Nanobody edits against a DNA-binding helix-turn-helix protein, one candidate at a time

The target is a DNA-binding helix-turn-helix protein from Faecalibacterium, possibly one domain of it: MKDRLKLLRKTLGLNQVDFGTRIGIGGTAISKFESGVNAISDTLVLLVCREFNVNEAWLRNGTGEMFTHTSNDLVAELSETYHLGTYGEQLLATYLQLSDADKRAVERFVSQLTANVQKAEDAQSDACEKEKDVAE
The starting nanobody, numbered sequentially from its first residue: QVQLQESGGGLVQAGGSLRLSCVASGRISSSDTMVWFRQAPGKERKFVAAIRESNINYAESVKGRFTISRDNAKNTVHLQMNSLKPEDTAVYYCHSNKIGYPYQYWGKGTQVTVSS

This is the structural model for those sequences.
Amino acid sequence: MKDRLKLLRKTLGLNQVDFGTRIGIGGTAISKFESGVNAISDTLVLLVCREFNVNEAWLRNGTGEMFTHTSNDLVAELSETYHLGTYGEQLLATYLQLSDADKRAVERFVSQLTANVQKAEDAQSDACEKEKDVAE
Amino acid sequence: QVQLQESGGGLVQAGGSLRLSCVASGRISSSDTMVWFRQAPGKERKFVAAIRESNINYAESVKGRFTISRDNAKNTVHLQMNSLKPEDTAVYYCHSNKIGYPYQYWGKGTQVTVSS
């Protein structure tokens, strides 16, 4: 378990201080867990798995993958769960590849599109009401 | 989806050098962690190096010989491998993860063979 904890931290690109900070533990304590000076508690395992999306069986026993889901597996799982179909699945996959800035740009575009469609629908409804009033 | 493609592998004599590259098809940022792993025939896949922002980690067996670097403008991570040893012979895999996100990506690998 201690060797897999160290492997996890290194794979995440974190030093001991930064790793510990994310789960509320000092870097010295992380060092002691990784060296085997302190035993790794069940509570620590759960904190690590929750914070870093780690497969508990892997951390405890080395079985399975290090992380709970890959991006491909997550998209497939969501598509099956929510019945996205091919278009929806590819839409989700494409969106997840975007930078944070590009994601916000897409959100702004959709918001503007939604507003413009509503404005056009209100204008069409108003035109229909005017036709009815004129016809008597 | 992000696709990772490794290149730069090959056959080299002991003491020689190779530079591996990993190109991502999607945009990657400094907050994404890029990792090199390697797998020798019949062995488990082992960590080599990782880079995230300014933080760099190396396996002890490669410290001082290997250097990981990244060029975010080109969506590329590199592994400069110097003073190569026959023990470095393996398939080298590029890996990407982002802390707090449930996704990760793997490349198909590039073969590095170090002859004595």
Every structure and effect described here was computed by a structure prediction model, not measured, and may not hold for real binding.

1. The first candidate made two CDR2 edits to the starting design, R52E and Y58T. The pair was strongly disfavored by the calculation, so the start remained the running best. In the start, the binder's Arg52 packed on the target's Gly13 and sat near its Arg22, a like charge, while Tyr58 made a hydrogen bond from its backbone to the target's Lys10. The candidate had no reliable placement, so its new contacts can't be read. A glutamate near Arg22 looks reasonable on charge alone, and the contacts don't explain the result.

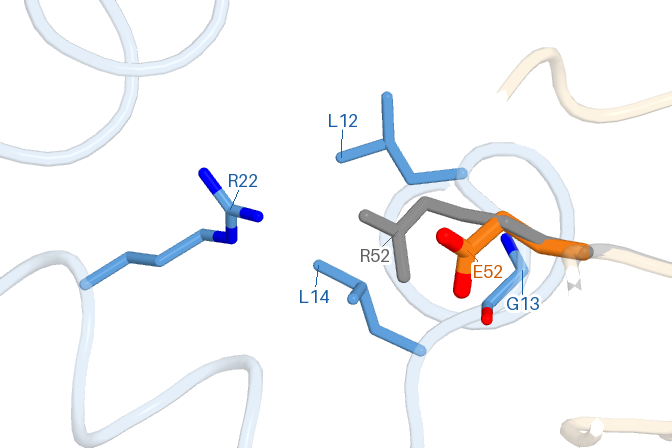
Close-up of R52E laid onto the earlier design's pose, with the old side chain in gray, the new one in orange and the target's Leu12, Gly13, Leu14 and Arg22 in blue. Dashes in these pictures mark polar contacts in a single prediction; the description keeps to bonds found in a majority of the models.

2. Next came N57E in CDR2 with P102R and Q104H in CDR3, again on the starting design. This candidate was expected to reduce affinity, and none of it was kept. Arg102 formed a salt bridge with the target's Glu51, and His104 hydrogen-bonded to the backbone of target Phe52. But Glu57 hardly met target Lys10, on which Asn57 had packed. The whole pose shifted, and binder Ile99 lost its packing on target Leu12 and Leu14. The new polar contacts perhaps did not repay that lost nonpolar contact.

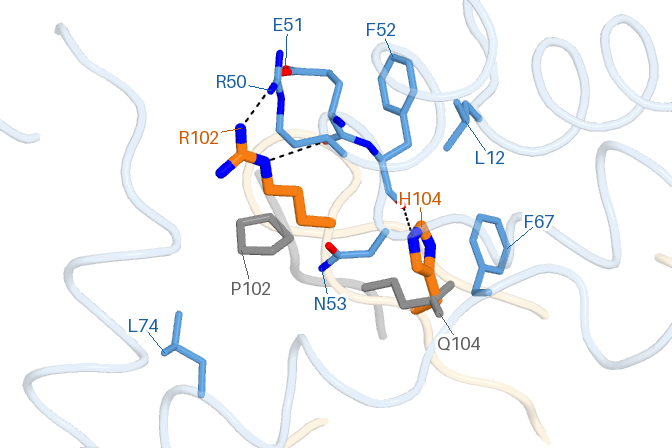
Close-up of P102R and Q104H, with the target's Glu51, Phe52, Asn53 and Phe67 among the residues drawn.

3. V35D in CDR1 and Y58F in CDR2 were then tried together on the starting design. The calculation strongly disfavored them, and the running best stood. Val35 had packed on the target's Thr11, and Tyr58 had used its backbone to bond to target Lys10. With no dependable pose, neither edit can be blamed alone. A likely contributor is the aspartate, which put a charge where a nonpolar side chain had been in contact.

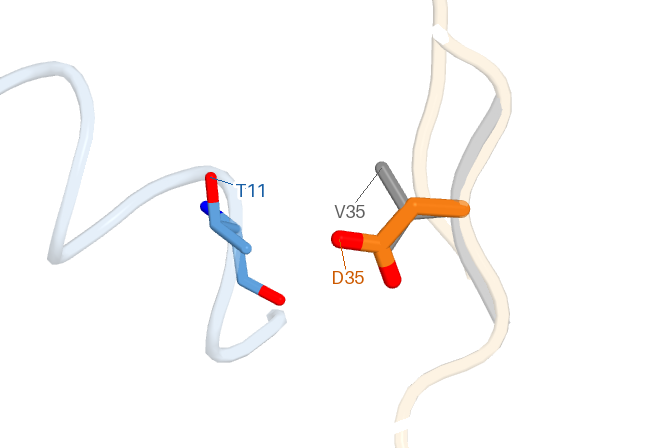
Close-up of V35D laid onto the earlier design's pose, with the target's Thr11.

4. R27H in CDR1 was paired with N57A in CDR2, still on the starting design. The calculation disfavored the pair, so neither edit was carried forward. Arg27 had only grazed the target's Gln97, whereas Asn57 had packed on target Lys10. The model did not settle on a placement for the candidate. Alanine is smaller than asparagine and has no polar group, so it probably offered Lys10 less to touch.

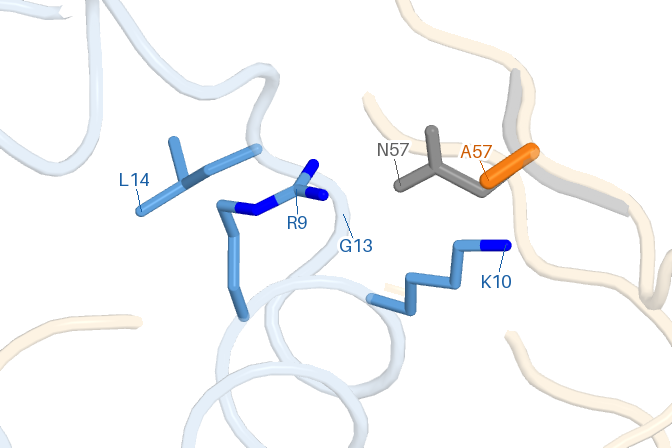
Close-up of N57A laid onto the earlier design's pose, with the target's Arg9, Lys10, Gly13 and Leu14.

5. Three CDR3 edits followed on the starting design: N97L, P102R and Q104H. Together they were favored by the calculation, and all three were kept in a new running best. Asn97 had hydrogen-bonded to the backbone of target Thr11; Leu97 instead packed on target Leu12 and Phe67. Arg102 bonded to and packed on target Asn53, which Pro102 had only brushed, and His104 kept Gln104's contacts with target Phe67 and Thr70. The backbone bond from Tyr58 to Lys10 was lost. Leucine plausibly suits a nonpolar spot, though the trial doesn't separate the three edits.

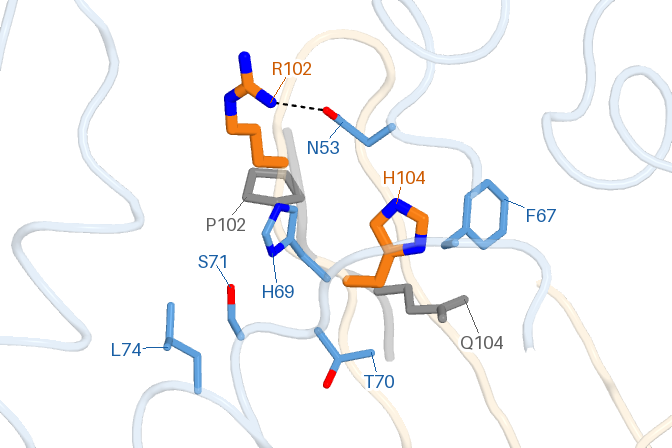
Close-up of Q104H and P102R, with the target's Asn53, Phe67, His69 and Thr70 among the residues drawn.

6. On that design, R52K and N57E were made together in CDR2. The candidate was expected to reduce affinity greatly, and the running best was unchanged. Arg52 had been packing on target Gly13 and Leu14, and the side chain of Asn57 had been hydrogen-bonding to the backbone of target Lys10. No trustworthy pose came out. Lysine keeps arginine's charge, and glutamate is opposite in charge to Lys10, so simple charge matching doesn't account for the drop.

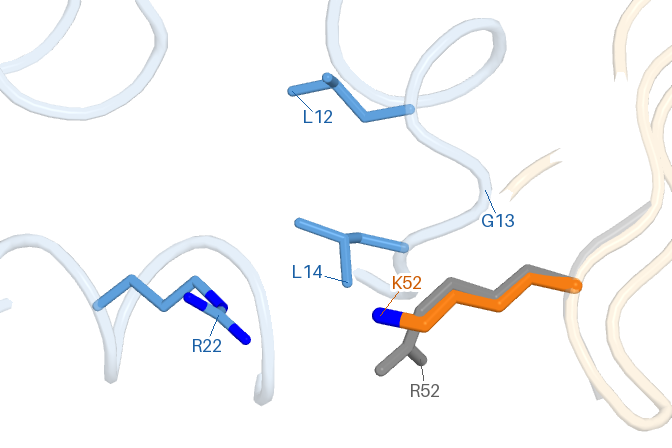
Close-up of R52K laid onto the earlier design's pose, with the target's Leu12, Gly13, Leu14 and Arg22.

7. R52K came up again, this time with K98R in CDR3. This pair too was strongly disfavored by the calculation, and the running best stayed put. Lys98 had no steady contact with the target, and Arg52 had the same Gly13 and Leu14 packing as before. Both edits preserve a positive charge, and the placement was again unreliable. Nothing in the contacts explains so large a loss.

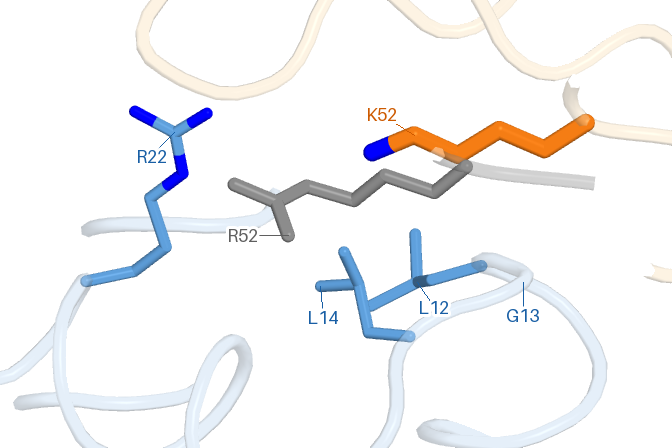
Close-up of R52K, with the target's Leu12, Gly13, Leu14 and Arg22.

8. The next candidate combined N55V in CDR2 with Y103L and Y105L in CDR3. It was expected to reduce affinity by a large margin, and it was dropped. The side chain of Asn55 had hydrogen-bonded to the backbone of target Gly13, and Val55 only skimmed that residue. Leu103 kept packing on target Ser71 but lost Leu96 and Gln97, while Leu105 lost Tyr105's hydrogen bond to Gln97. A new salt bridge from binder Arg45 to target Glu65 did not compensate. One probable factor is that valine's side chain cannot hydrogen-bond.

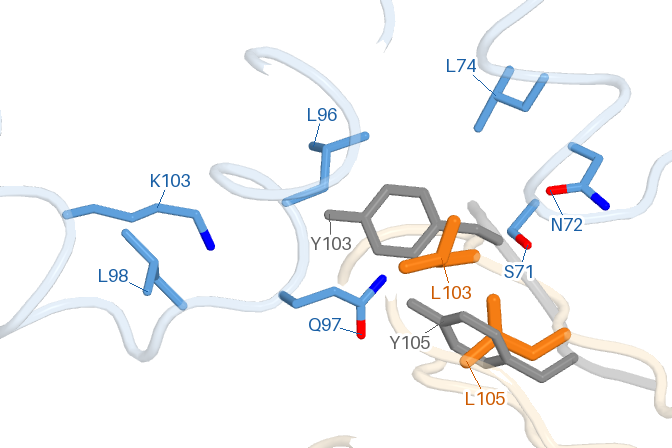
Close-up of Y103L and Y105L, with the target's Ser71, Leu96 and Gln97 among the residues drawn.

9. V35E in CDR1 was joined by L97M and Y103H in CDR3. The calculation strongly disfavored the set, leaving the running best as it was. Before the edits, Val35 packed on target Thr11, Leu97 on target Leu12 and Phe67, and Tyr103 on target Ser71, Leu96 and Gln97. The new pose was too uncertain to interpret. As with V35D, an acid replaced a nonpolar side chain in contact with Thr11, which may have hurt, but its share can't be isolated.

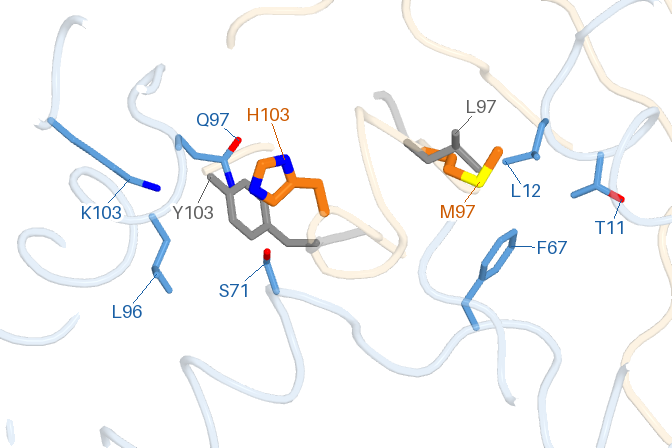
Close-up of Y103H and L97M laid onto the earlier design's pose, with the target's Leu12, Phe67, Ser71 and Gln97 among the residues drawn.

10. L97I and Y103S, both in CDR3, made up the following candidate. The pair was expected to enhance affinity and became the new running best. Ile97 held the same packing on target Leu12 and Phe67, as might be expected of another branched nonpolar side chain. Ser103 gave up nearly all of Tyr103's contact. Elsewhere, binder Phe37 now packed on target Phe67, and Arg45 packed on target Glu65 and bonded to it through its backbone. Those gains may have covered the loss at 103.

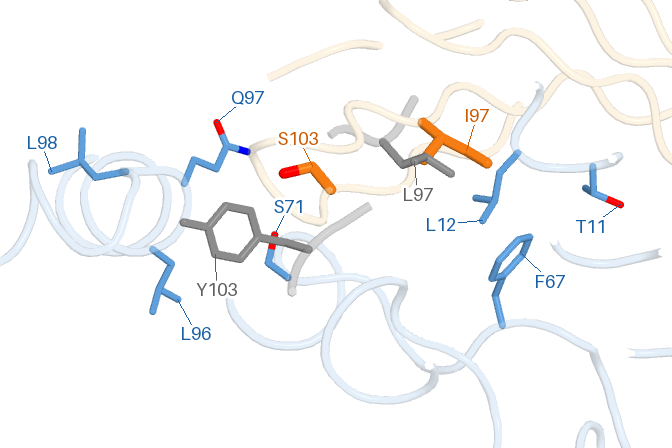
Close-up of Y103S and L97I, with the target's Leu12, Phe67, Ser71 and Gln97 among the residues drawn.

11. D32N in CDR1, N57E in CDR2 and S103Y in CDR3 were then added together. The calculation favored this candidate, and all three edits were carried forward. Residue 32 had no steady target contact before or after. Glu57 exchanged Asn57's hydrogen bond for a salt bridge with target Arg9 and still packed on Lys10. Tyr103 packed on target Asn72 and Val75, where Ser103 had barely met Gln97. As the pose shifted, binder Glu60 gained a salt bridge with Lys10, while Val35 lost its packing on Thr11. Acids facing this basic patch are a sensible match, although N57E had featured in two losing candidates.

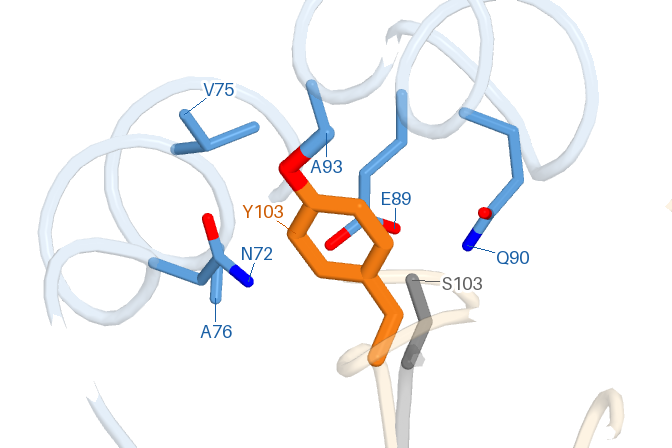
Close-up of S103Y, with the old binder laid onto the new pose and the target's Asn72, Val75, Gln90 and Ala93 among the residues drawn.

12. T33F in CDR1 and A50M in CDR2 were tested on this newer design. They were strongly disfavored by the calculation, and neither was retained. The side chain of Thr33 had hydrogen-bonded to the backbone of target Leu12 and packed on that residue; Ala50 had lightly touched target Lys10, Thr11 and Gly13. No firm placement emerged. Both replacements are much bulkier, and phenylalanine's side chain can't replace the threonine's hydrogen bond, so crowding and a lost bond are both plausible.

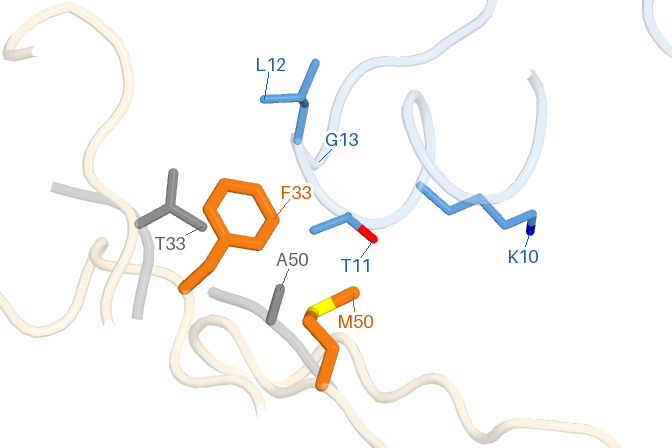
Close-up of T33F and A50M, with the target's Lys10, Thr11, Leu12 and Gly13.

13. R52K in CDR2 was combined with R102H and Y103F in CDR3. The calculation rated this candidate about level with the running best, which was kept. Lys52 packed on target Gly13 and Leu14 just as Arg52 had. His102 gave up Arg102's hydrogen bond to target Thr70 but packed on Asn53, His69, Ala93 and Gln97. Phe103 kept Val75 and added neighbors including Glu89 and Ala93. Retaining an aromatic ring at 103 probably helped hold the balance.

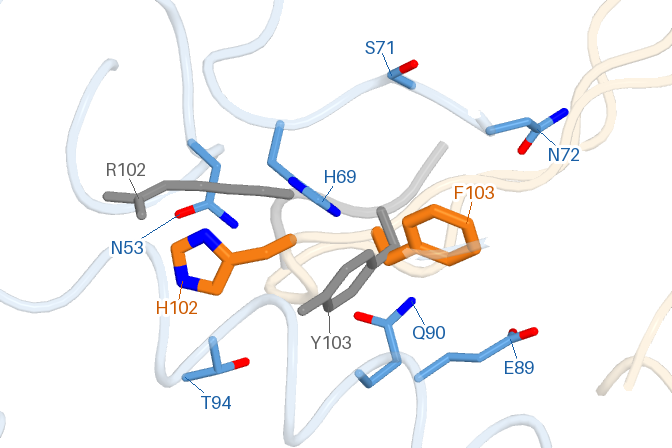
Close-up of R102H and Y103F, with the target's Asn53, His69, Asn72 and Gln90 among the residues drawn.

14. N55D in CDR2 was tried with R102W and Y105L in CDR3. A large loss of affinity was expected, and the running best remained. Asn55 had bonded to the backbone of target Gly13 and packed on Asn15, and Arg102 had bonded to Thr70 and packed on Asn53 and Asn72. Tyr105 no longer had a steady contact to lose. The pose was unreliable, but tryptophan lacks arginine's charge and aspartate adds a negative one, so either change may have been poorly tolerated.

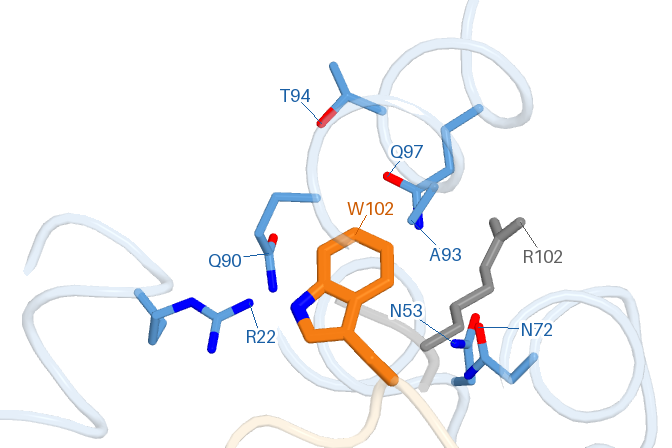
Close-up of R102W, with the target's Asn53, Asn72, Ala93 and Gln97 among the residues drawn.

15. R52K appeared once more, now with I97L in CDR3. The result was essentially a tie by the calculation, and the running best was not replaced. Lys52 reproduced Arg52's packing on target Gly13 and Leu14. Leu97 packed on target Leu12 as well as Phe67, where Ile97 had packed on Phe67 alone. Both edits conserve the character of the side chain, charge in one case and nonpolar bulk in the other, which fits so small a change.

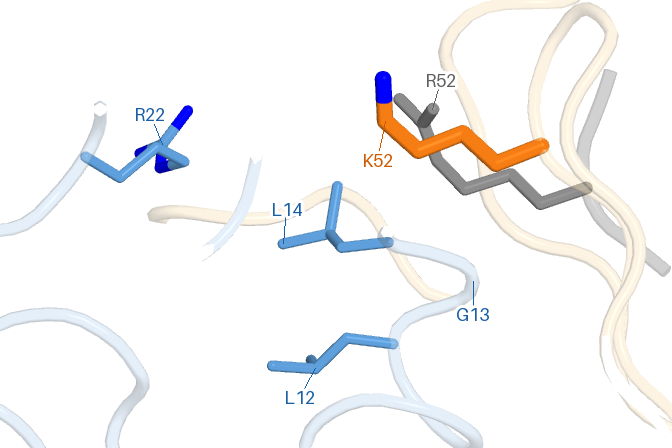
Close-up of R52K, with the target's Leu12, Gly13, Leu14 and Arg22.

16. G100M, Y101H and R102Y changed three neighboring CDR3 residues. The candidate was disfavored by the calculation, and none of the edits was adopted. Met100 and His101 made only glancing contacts with the target. Tyr102 packed on target His69 and Leu96, but Arg102's packing on Asn53, Thr70 and Asn72 was gone, along with its hydrogen bond to Thr70. Losing those polar contacts is a likely part of the cause.

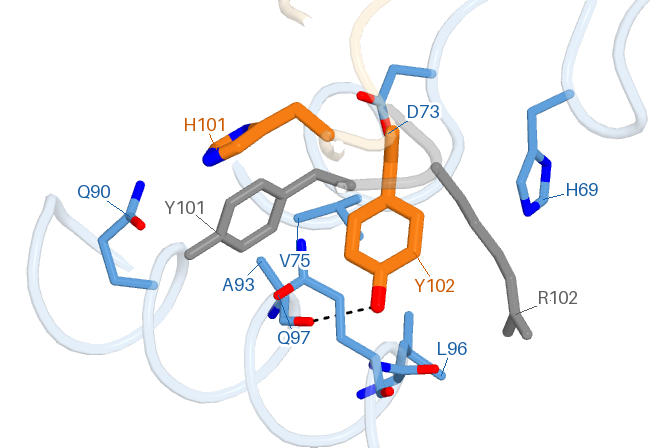
Close-up of R102Y and Y101H, with the target's His69, Val75, Leu96 and Gln97 among the residues drawn.

The overall best was therefore the candidate from paragraph 11, which carries D32N, N57E, N97I, P102R and Q104H relative to the start. It was predicted to be far better than the start, with moderate confidence in its interface: QVQLQESGGGLVQAGGSLRLSCVASGRISSSNTMVWFRQAPGKERKFVAAIRESNIEYAESVKGRFTISRDNAKNTVHLQMNSLKPEDTAVYYCHSIKIGYRYHYWGKGTQVTVSS

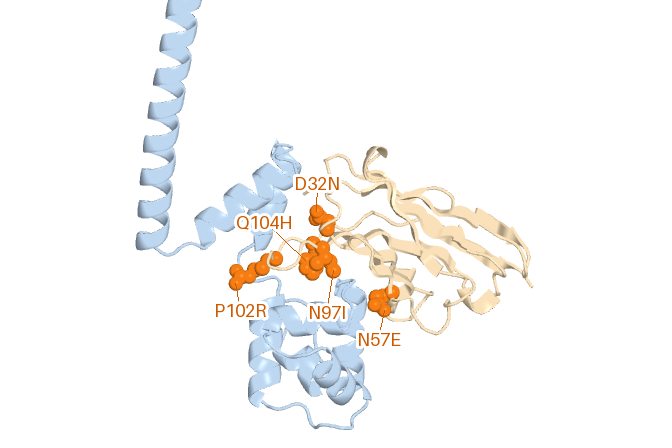
The whole final complex, with the target in pale blue, the binder in pale orange and the side chains that differ from the start as orange spheres.

What this target wants from a binder, as far as the predictions favor anything, is a mix of nonpolar and polar contacts. In CDR3, position 97 favors leucine or isoleucine against Phe67 and Leu12, and Ile99, never edited, packs on Leu12, Leu14 and Phe52. Arginine at 102 suits the polar stretch around Asn53 and Thr70; histidine held level in one combination, while tyrosine and tryptophan appeared only in losing ones. An aromatic at 103 looks useful, though serine was tolerated once. His104 contacts Phe67 but was never tested alone.

In CDR1 and CDR2, keep Thr33 and Asn55, whose side chains bond to the backbone of Leu12 and Gly13; every replacement tried there was in a losing candidate. Glutamate at 57 can pair with Arg9 beside Lys10, but its record depended on the accompanying edits. Avoid an acid at 35. At 52, lysine matched arginine in two later combinations after failing in two earlier ones, and glutamate failed in its only trial. Since most edits came in groups, these are leads to test singly, not settled rules.